# Mutations in a nanobody against a cro/C1-type helix-turn-helix protein

The target is an HTH cro/C1-type domain-containing protein, and the sequence shown may be only one domain of it.

Target: MSRRKNNGSKIALARKELNLTQKQLAATTGINKSTLSQIENGKFSGSLDILERYLDALDLQLTVEPKKRQLPDWDELDTLFGDE

Starting nanobody: QVQLVETGGGLVQPGGSLRLSCTASGFTFSSSSMTWYRQAPGKQRELVAVILAGVGLPNYTDSVRGRFTISRDNTKNMVYLQMNSLKPEDTAVYYCNVLHSDSWGQGTQVTVSS

Folding the sequences together gives this model.
């Protein structure tokens, strides 16, 4: 799942947990309902300003973090170094 | 540290009214959306109402729409839930919270019984 699709699903969940419709949030934010749908489906490629305004309406924000390194799982490490 | 103190619960007859209050501290209240949840015995905690930050758009779960009113006072860092036309099904512990927080207060018991 792409990061935009994953993030869009989290945004959709946050809206649905408040029993809010995209129409209600379009009215509150001034963002076109079709744009909100694109954001929630991971298909929005417009301005960061629009994305951030939608997130603000749901008390969400963007953060910047280092990429996580992939490590071998515990069973794989245990096999390499033997039984504990 | 987010702190939330709910008050105003009690015993009331069906058709009666109660007003719940929530005092909030430990965060920037005016820029935070606030919620009320409730939990009946043996059930999961469920959303009752939300009031968004900014313009203060309220929303409600369908079972309370038209009977309950959420409001906020940003000068006092307080959230209110006016509950009218109460039914036995509204019996629960009521909790306020800031949106997205998993830290819950003690709640306030509402009991609707004939």
């Amino acid at each position: 799942m792409s990061r935009r699709k994953n993030n869009g699903s989290k945004i959709a969940l946050a809206r649905k947990e408040l029993n809010l419709t995209q129409k209600q949030l379009a009215a509150t934010t001034g963002i076109n309902k079709s744009t909100l749908s694109q954001i929630e489906n991971g298909k929005f490629s417009g301005s960061l300003d629009i994305l951030e305004r939608y997130l603000d309406a749901l008390d969400l924000q963007l953060t910047v973090e280092p990429k996580k390194r992939q490590l071998p799982d515990w069973d794989e490490l245990d096999t390499l170094f033997g039984d504990e | 540290q987010v702190q939330l103190v709910e008050t105003g619960g009690g015993l009331v007859q069906p058709g009666g009214s109660l007003r719940l209050s929530c005092t909030a501290s430990g965060f920037t209240f005016s820029s935070s959306s606030m919620t009320w949840y409730r939990q009946a015995p043996g059930k999961q905690r469920e959303l009752v109402a939300v009031i968004l930050a900014g313009v203060g758009l309220p929303n409600y779960t369908d079972s309370v729409r038209g009977r309950f009113t959420i409001s906020r006072d940003n000068t006092k860092n307080m959230v209110y839930l006016q509950m009218n036309s109460l039914k036995p099904e509204d019996t629960a512990v009521y909790y306020c919270n800031v949106l997205h927080s998993d830290s819950w207060g003690q709640g306030t018991q509402v009991t609707v019984s004939s």

The site combines helical and loop residues of the target. One stretch presents the hydrophobic L18 and L20 on either side of N19, while another presents the acidic D59 between L58 and L60.

All structures and effects on binding are computational predictions, not measurements. Numbering is sequential along each chain and follows no antibody scheme. Mutations are always in the nanobody, and each round is compared with the incumbent, the best design so far.

Round 1. S33->N and N59->K are made together. S33, in CDR1, hydrogen-bonds to target D59, while N59, in CDR2, bonds to the backbone of target L18 and N19 and rests on L20. The pair is classified as strongly affinity-reducing in the prediction. No reliable pose emerges, so the blame cannot be divided, and both mutations are dropped.

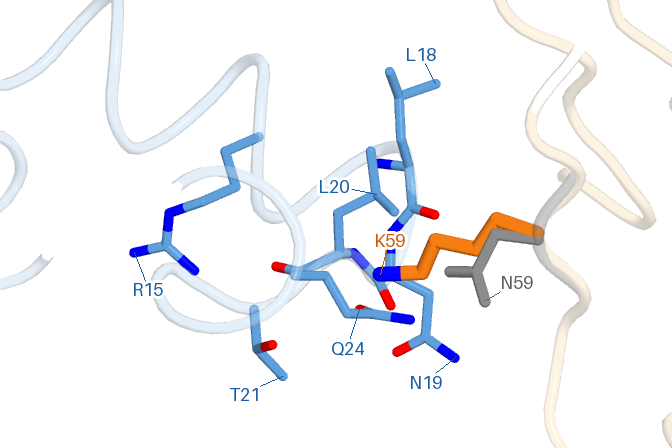
N59->K laid onto the earlier design's pose near target L18, N19 and L20, with the old side chain gray, the new one orange and target residues blue. In every panel, a dashed line is a polar contact in that particular model; the text follows the consensus of the predictions, so the two can differ.

Round 2. L99->R replaces a CDR3 leucine lying against target L18 and D59. Calculations indicate that it greatly disfavors complex formation, and leucine stays. The complex cannot be placed with confidence. Although acidic residues are close, a charged group may be a poor substitute for a hydrophobic contact with target L18.

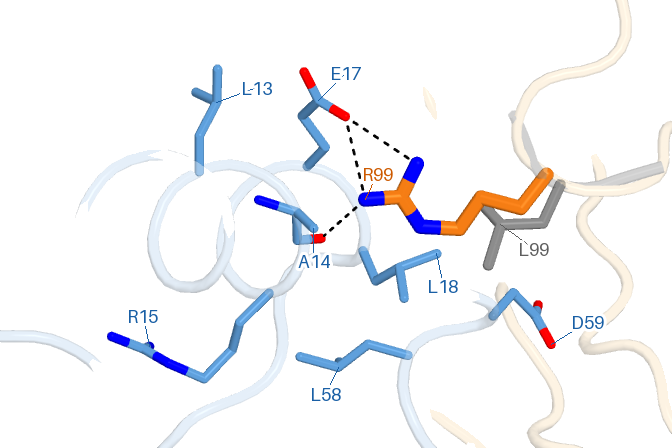
L99->R beside target E17, L18 and D59.

Round 3. L99->Y accompanies H100->Y. Next to the leucine, H100 bonds to the backbone of target L58 and D59 and leans on D59 and L60. Against the incumbent, predicted binding is far weaker. There is no dependable pose to show which tyrosine is responsible, and the pair is set aside.

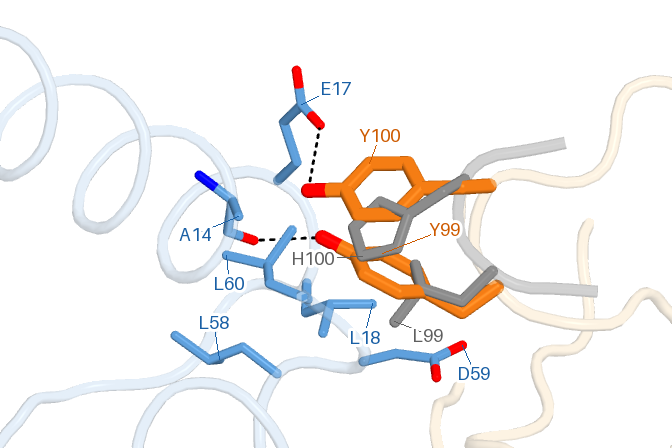
L99->Y and H100->Y near target L18, L58, D59 and L60.

Round 4. S32->G changes a CDR1 residue that only grazes target D59, and H100->Y replaces the histidine lying on target D59 and L60. Together they push predicted binding sharply upward, and both enter the new incumbent. G32 remains peripheral. Y100 retains the packing and the bond to the target L58 backbone, though not the bond to D59. Its broader ring may cover this surface better, but credit belongs to the pair. The result also points toward L99->Y as the difficulty in round 3.

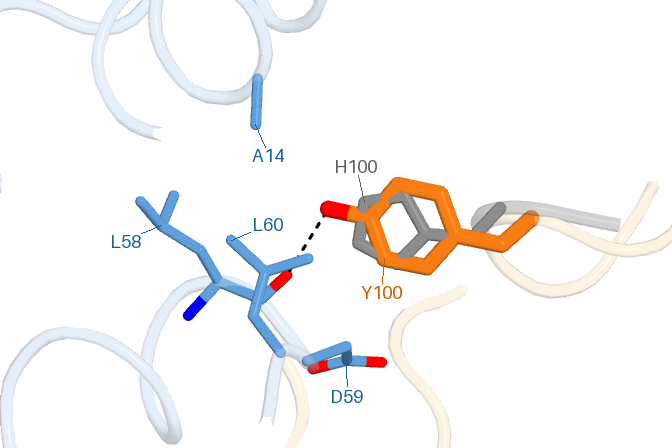
H100->Y beside target L58, D59 and L60.

Round 5. G32->S restores the serine near target D59, while V55->I enlarges a CDR2 residue that just brushes target T28. The interface is expected to become much weaker, so the incumbent stands. I55 now rests on target T28, but nanobody L52 loses target L20. The larger side chain may displace CDR2, or the glycine may matter in a way the contacts do not reveal.

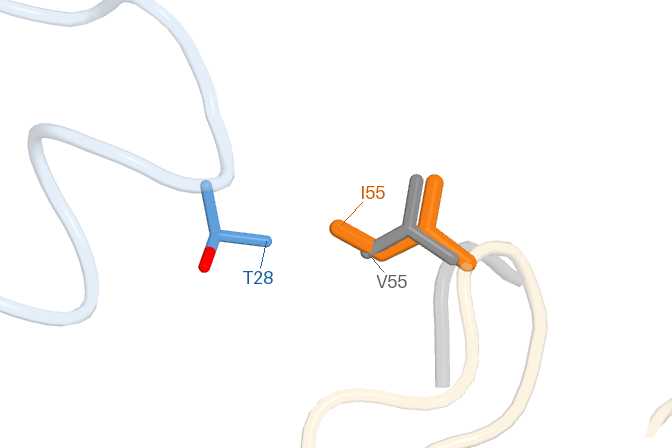
V55->I next to target T28.

Round 6. V50->W puts a large ring in place of the CDR2 valine that sits on target L18. The computed classification is strongly affinity-reducing, and valine is kept. No credible pose is found. The likely reason is too little room for tryptophan, however well its hydrophobic character suits a leucine partner.

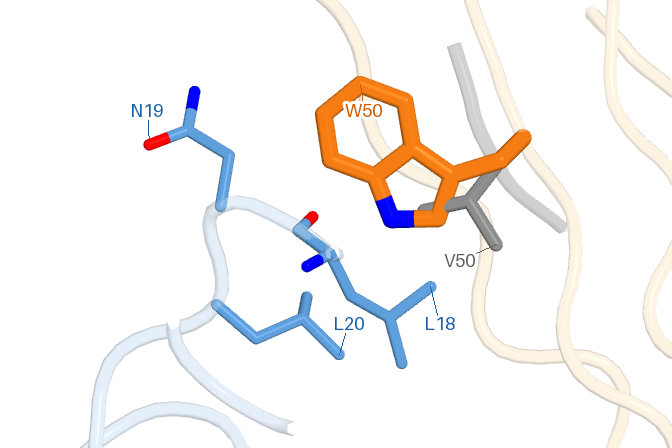
V50->W near target L18, N19 and L20.

Round 7. L52->I and N59->G alter two CDR2 residues that touch target L20. In the incumbent, N59 also bonds to target Q24 and the backbone of L18 and N19. The model indicates that the pair heavily disfavors association, and neither is retained. I52 reaches target L20 and A57, and nanobody L57 gains target L20, Q24 and L25. However, G59 makes only glancing contact, and framework Y60 and D62 lose their bonds to target N19. Extra packing apparently cannot replace this polar network.

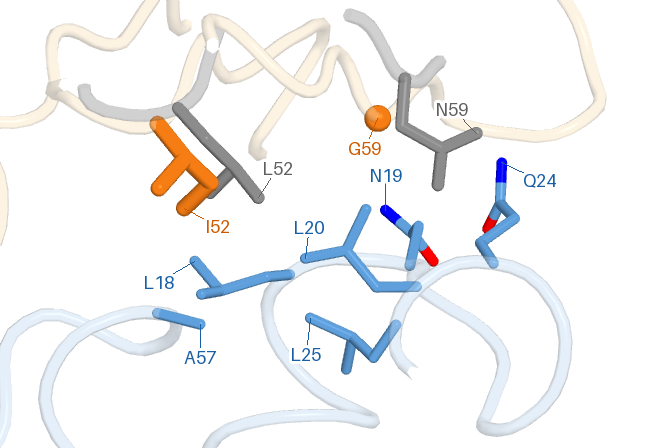
N59->G and L52->I among target L18, N19, L20, Q24 and A57.

Round 8. S31->T, at the fringe of target D59, is combined with L99->R, which removes the leucine on target L18 and D59. Predicted binding is weaker than the incumbent's, and both are discarded. Unlike in round 2, a pose forms: R99 keeps the packing, makes salt bridges with target E17 and D59, and bonds to the backbone of A14 and L58. T31 stays marginal. Meanwhile, nanobody Y100 loses its bond to target L58, and D62 its bond to target N19. The new polar contacts may not repay that disruption and the cost of burying a charge.

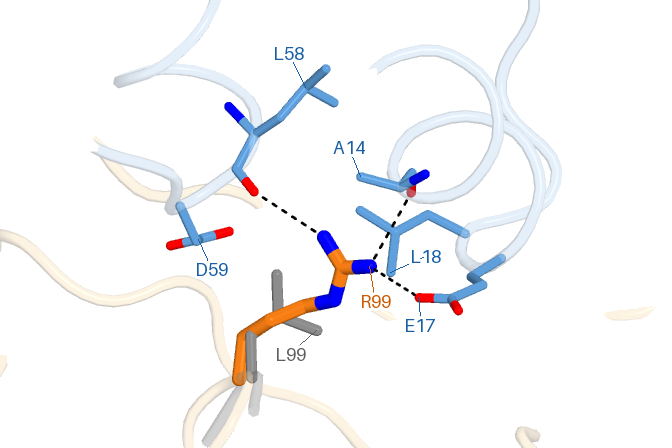
L99->R with target A14, E17, L18, L58 and D59.

Round 9. S33->R and V50->L lengthen the serine bonded to target D59 and the valine on target L18. They drive modelled binding steeply downward and are not adopted. No trustworthy pose results. Crowding at either position is plausible, but their effects cannot be separated.

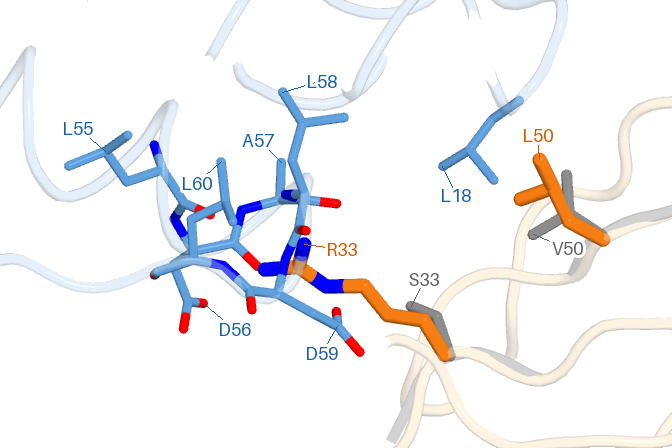
S33->R and V50->L laid onto the earlier design's pose near target L18 and D59.

Round 10. L99->F and Y100->N change the CDR3 residues that cover target L18, D59 and L60 and bond to the L58 backbone. The interface is predicted to become far weaker, leaving the incumbent in place. As in round 3, a design with an aromatic residue at position 99 has no reliable pose. A ring may fit poorly there, though losing Y100 could also contribute.

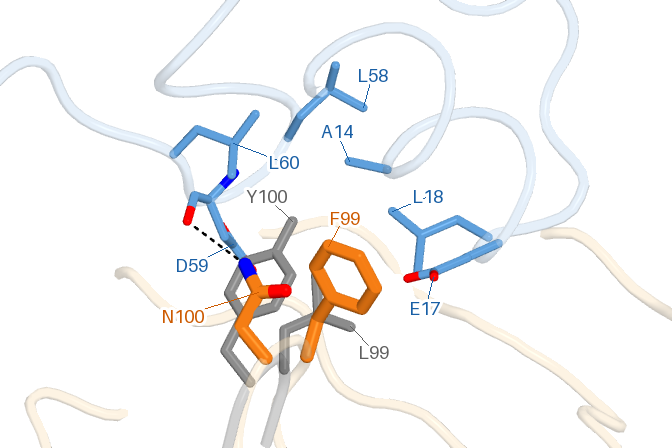
L99->F and Y100->N near target L18, L58, D59 and L60.

Round 11. G54->K adds a side chain at a CDR2 position with no steady target contact. The prediction classes it as affinity-enhancing, and it joins the incumbent. K54 lies against target D56 and forms a salt bridge with it. Nanobody V55 also settles onto target T28, and nanobody L57 onto target L20. The lysine probably helps by engaging an unused acidic group without displacing an existing contact.

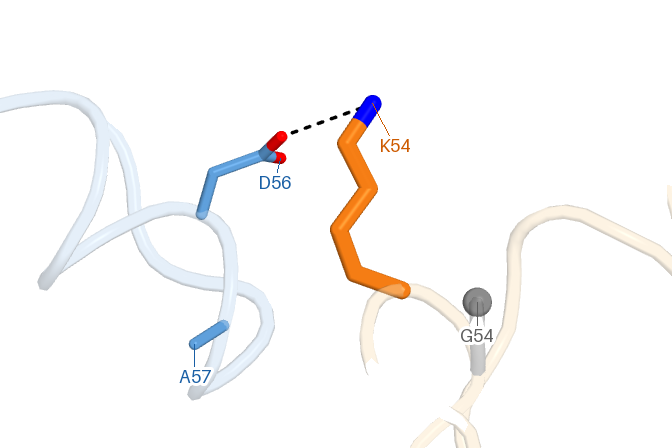
G54->K beside target D56 and A57.

Round 12. Y100->S removes the ring that rests on target D59 and L60 and bonds to the L58 backbone. Calculations indicate that this disfavors complex formation, so tyrosine remains. S100 has no lasting contact with the target. A hydroxyl alone seems insufficient without the ring's reach and packing surface.

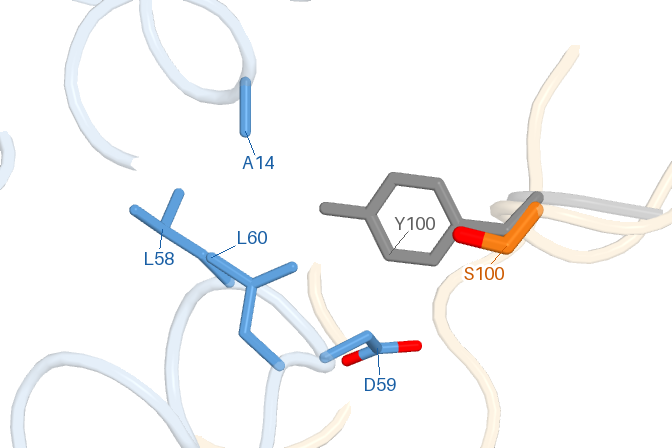
Y100->S near target L58, D59 and L60.

Round 13. L57->W and N59->Y introduce rings into CDR2. The leucine spans target L20, Q24 and T28, and the asparagine bonds to target L18, N19 and Q24. Relative to the incumbent, computed binding is much weaker, and the pair is dropped. W57 keeps only target T28, while Y59 rests on target L20 and Q24 without the hydrogen bonds. Nanobody V50, L52 and Y60 lose their hold on target L18, L20 and N19, respectively, suggesting that the added bulk pries this region apart.

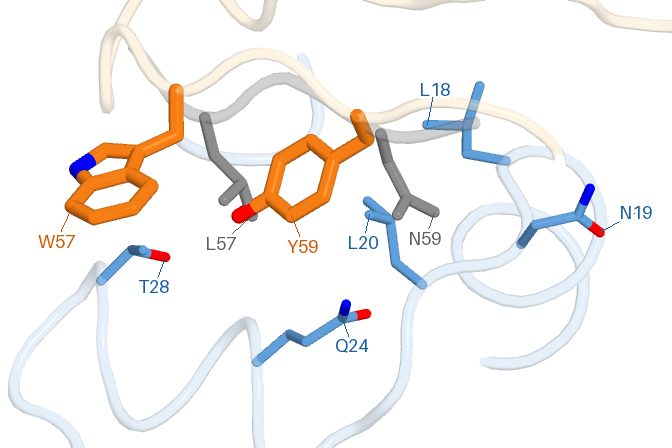
N59->Y and L57->W among target L18, N19, L20, Q24 and T28.

Round 14. V55->I enlarges the valine now resting on target T28, and Y100->H exchanges the ring on target D59 and L60. Predicted binding moves downward, and neither mutation is carried forward. I55 extends to target T29, and H100 regains the bond to the target D59 backbone. Yet nanobody L52 again loses target L20, as in round 5. Isoleucine is common to both rounds and may shift the loop, though it is not tested alone.

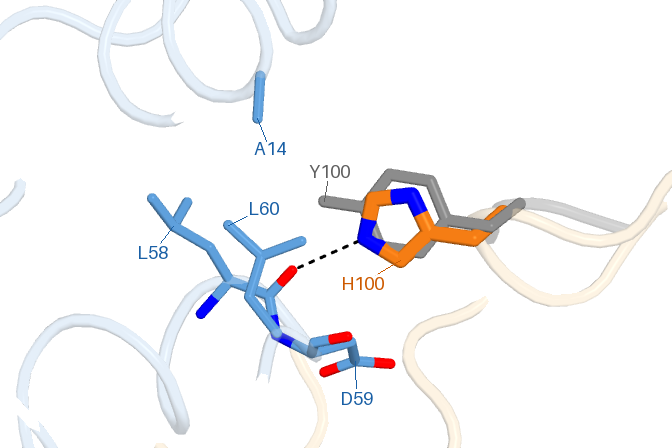
Y100->H beside target L58, D59 and L60.

Round 15. N59->K, now by itself, replaces the asparagine bonded to target Q24 and the backbone of L18 and N19. The interface is expected to weaken greatly, and asparagine is retained. No convincing pose is obtained. Together with the glycine and tyrosine variants, this suggests a need for a short amide that both donates and accepts hydrogen bonds.

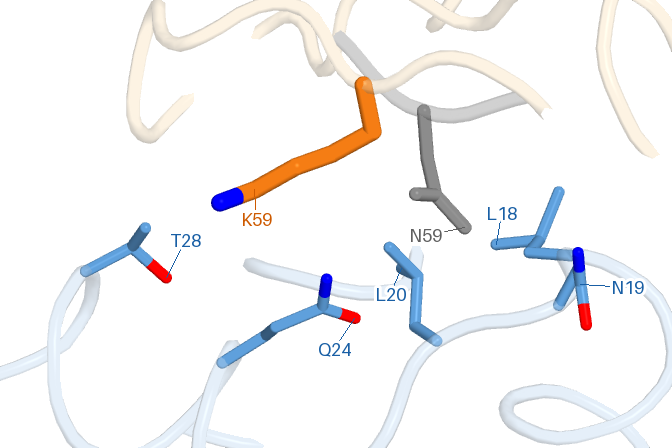
N59->K near target L18, N19, L20 and Q24.

Round 16. S33->K places a positive charge where serine bonds to target D59 through both backbone and side chain. Its predicted class is strongly affinity-reducing, so serine stays. The pose is unresolved, as it is with asparagine or arginine here. Close geometric fit to the aspartate appears to count for more than opposite charge.

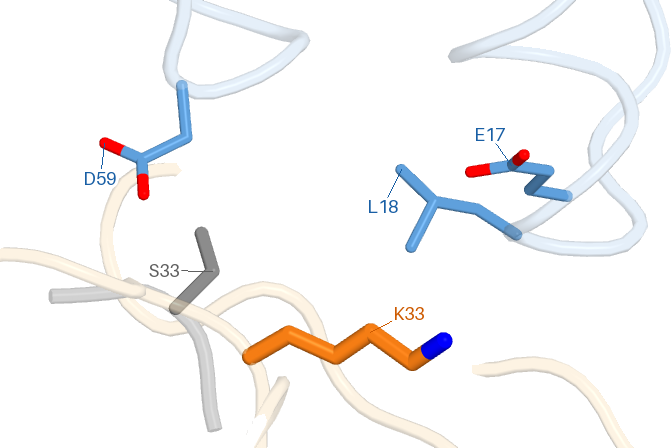
S33->K near target E17, L18 and D59.

Round 17. S31->Y, on the margin of target D59, is paired with V50->F, at the contact with target L18. The calculations have this pair strongly disfavoring the complex, and it is rejected. Y31 still hardly meets the target. F50 covers target L18 and L20, but nanobody L52 loses L20, and nanobody N59 loses its bonds to target L18 and Q24. The phenylalanine probably crowds its neighbors, consistent with the other enlargements of V50.

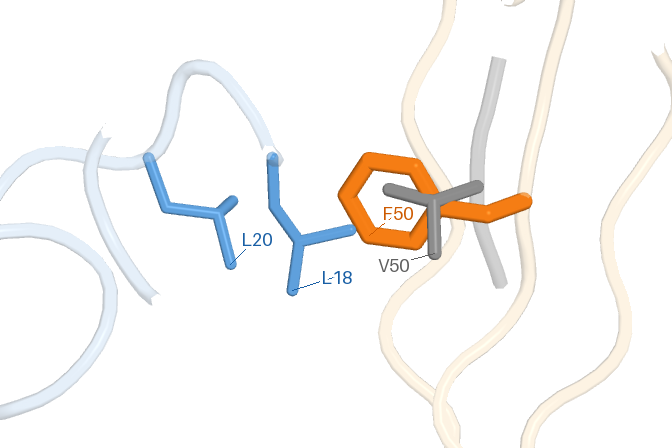
V50->F against target L18 and L20.

Round 18. S31->H changes the same marginal serine, while Y100->N removes the ring from target D59 and L60. Modelled binding is weaker than in the incumbent, which is unchanged. H31 only skims target D59. N100 bonds to the target D59 backbone but gives up the packing and the bond to L58. As with serine at position 100, lost surface contact is the likely cost.

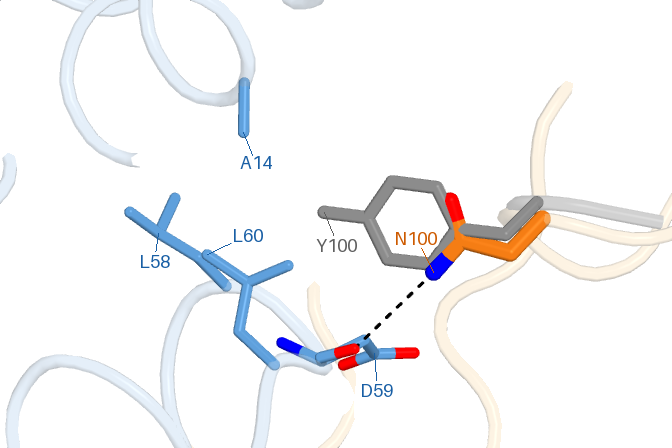
Y100->N near target L58, D59 and L60.

Round 19. S33->P replaces the serine hydrogen-bonded to target D59. It sends predicted binding far downward and is not kept. No pose can be assigned with confidence. Proline has neither a hydroxyl nor a backbone NH and also constrains the loop, so it probably cannot reproduce the serine's grip.

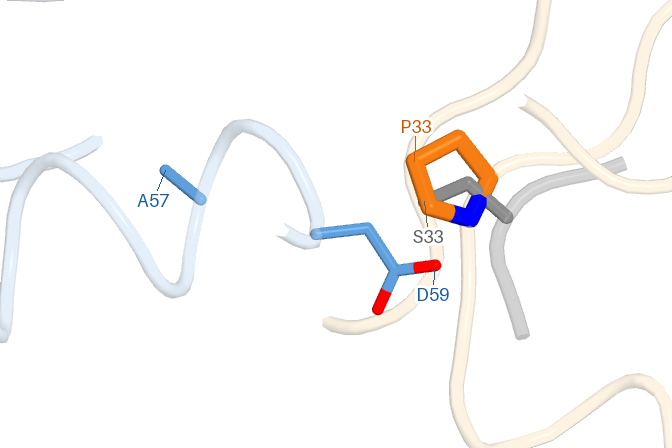
S33->P near target A57 and D59.

The best design overall is the incumbent from round 11, carrying S32->G, G54->K and H100->Y. Its interface is modelled with confidence, and its predicted binding is far better than that of the starting nanobody.

Final nanobody: QVQLVETGGGLVQPGGSLRLSCTASGFTFSSGSMTWYRQAPGKQRELVAVILAKVGLPNYTDSVRGRFTISRDNTKNMVYLQMNSLKPEDTAVYYCNVLYSDSWGQGTQVTVSS

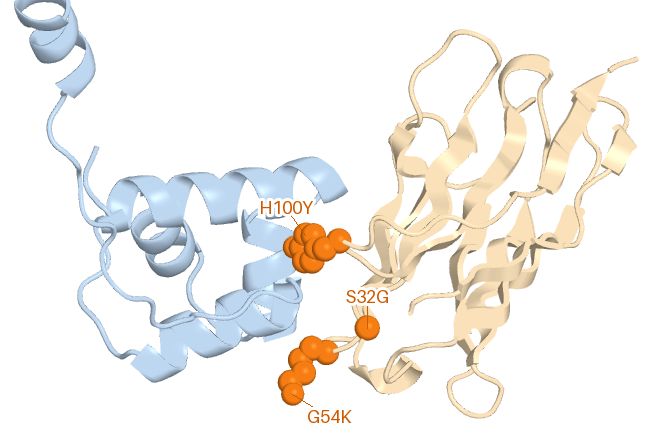
The final complex, with the target pale blue, the nanobody pale orange and side chains that differ from the start as orange spheres.

For this target, the predictions favor compact aliphatic side chains over the hydrophobic patch: nanobody L47, V50 and L99 on target L18, and nanobody L52 and L57 on target L20, with V55 alongside on target T28. They favor small polar residues at the close hydrogen-bonding positions. Nanobody S33 holds target D59, and nanobody N59 holds target Q24 and the backbone of L18 and N19, supported by framework Y60 and D62 at target N19. Longer side chains are favored at two places: lysine at nanobody position 54 to meet target D56, and tyrosine at position 100 to cover target D59 and L60. That tyrosine is best kept with G32, since their gain is seen only together.

The predictions argue against added bulk at nanobody positions 50 and 99, small polar residues at 100, and replacement of S33 or N59. Positive charge is not favored merely because an acidic residue is near, as positions 33 and 99 show. New contacts tend to come with weaker predicted binding when they cost the existing hold on target L18, N19 and L20.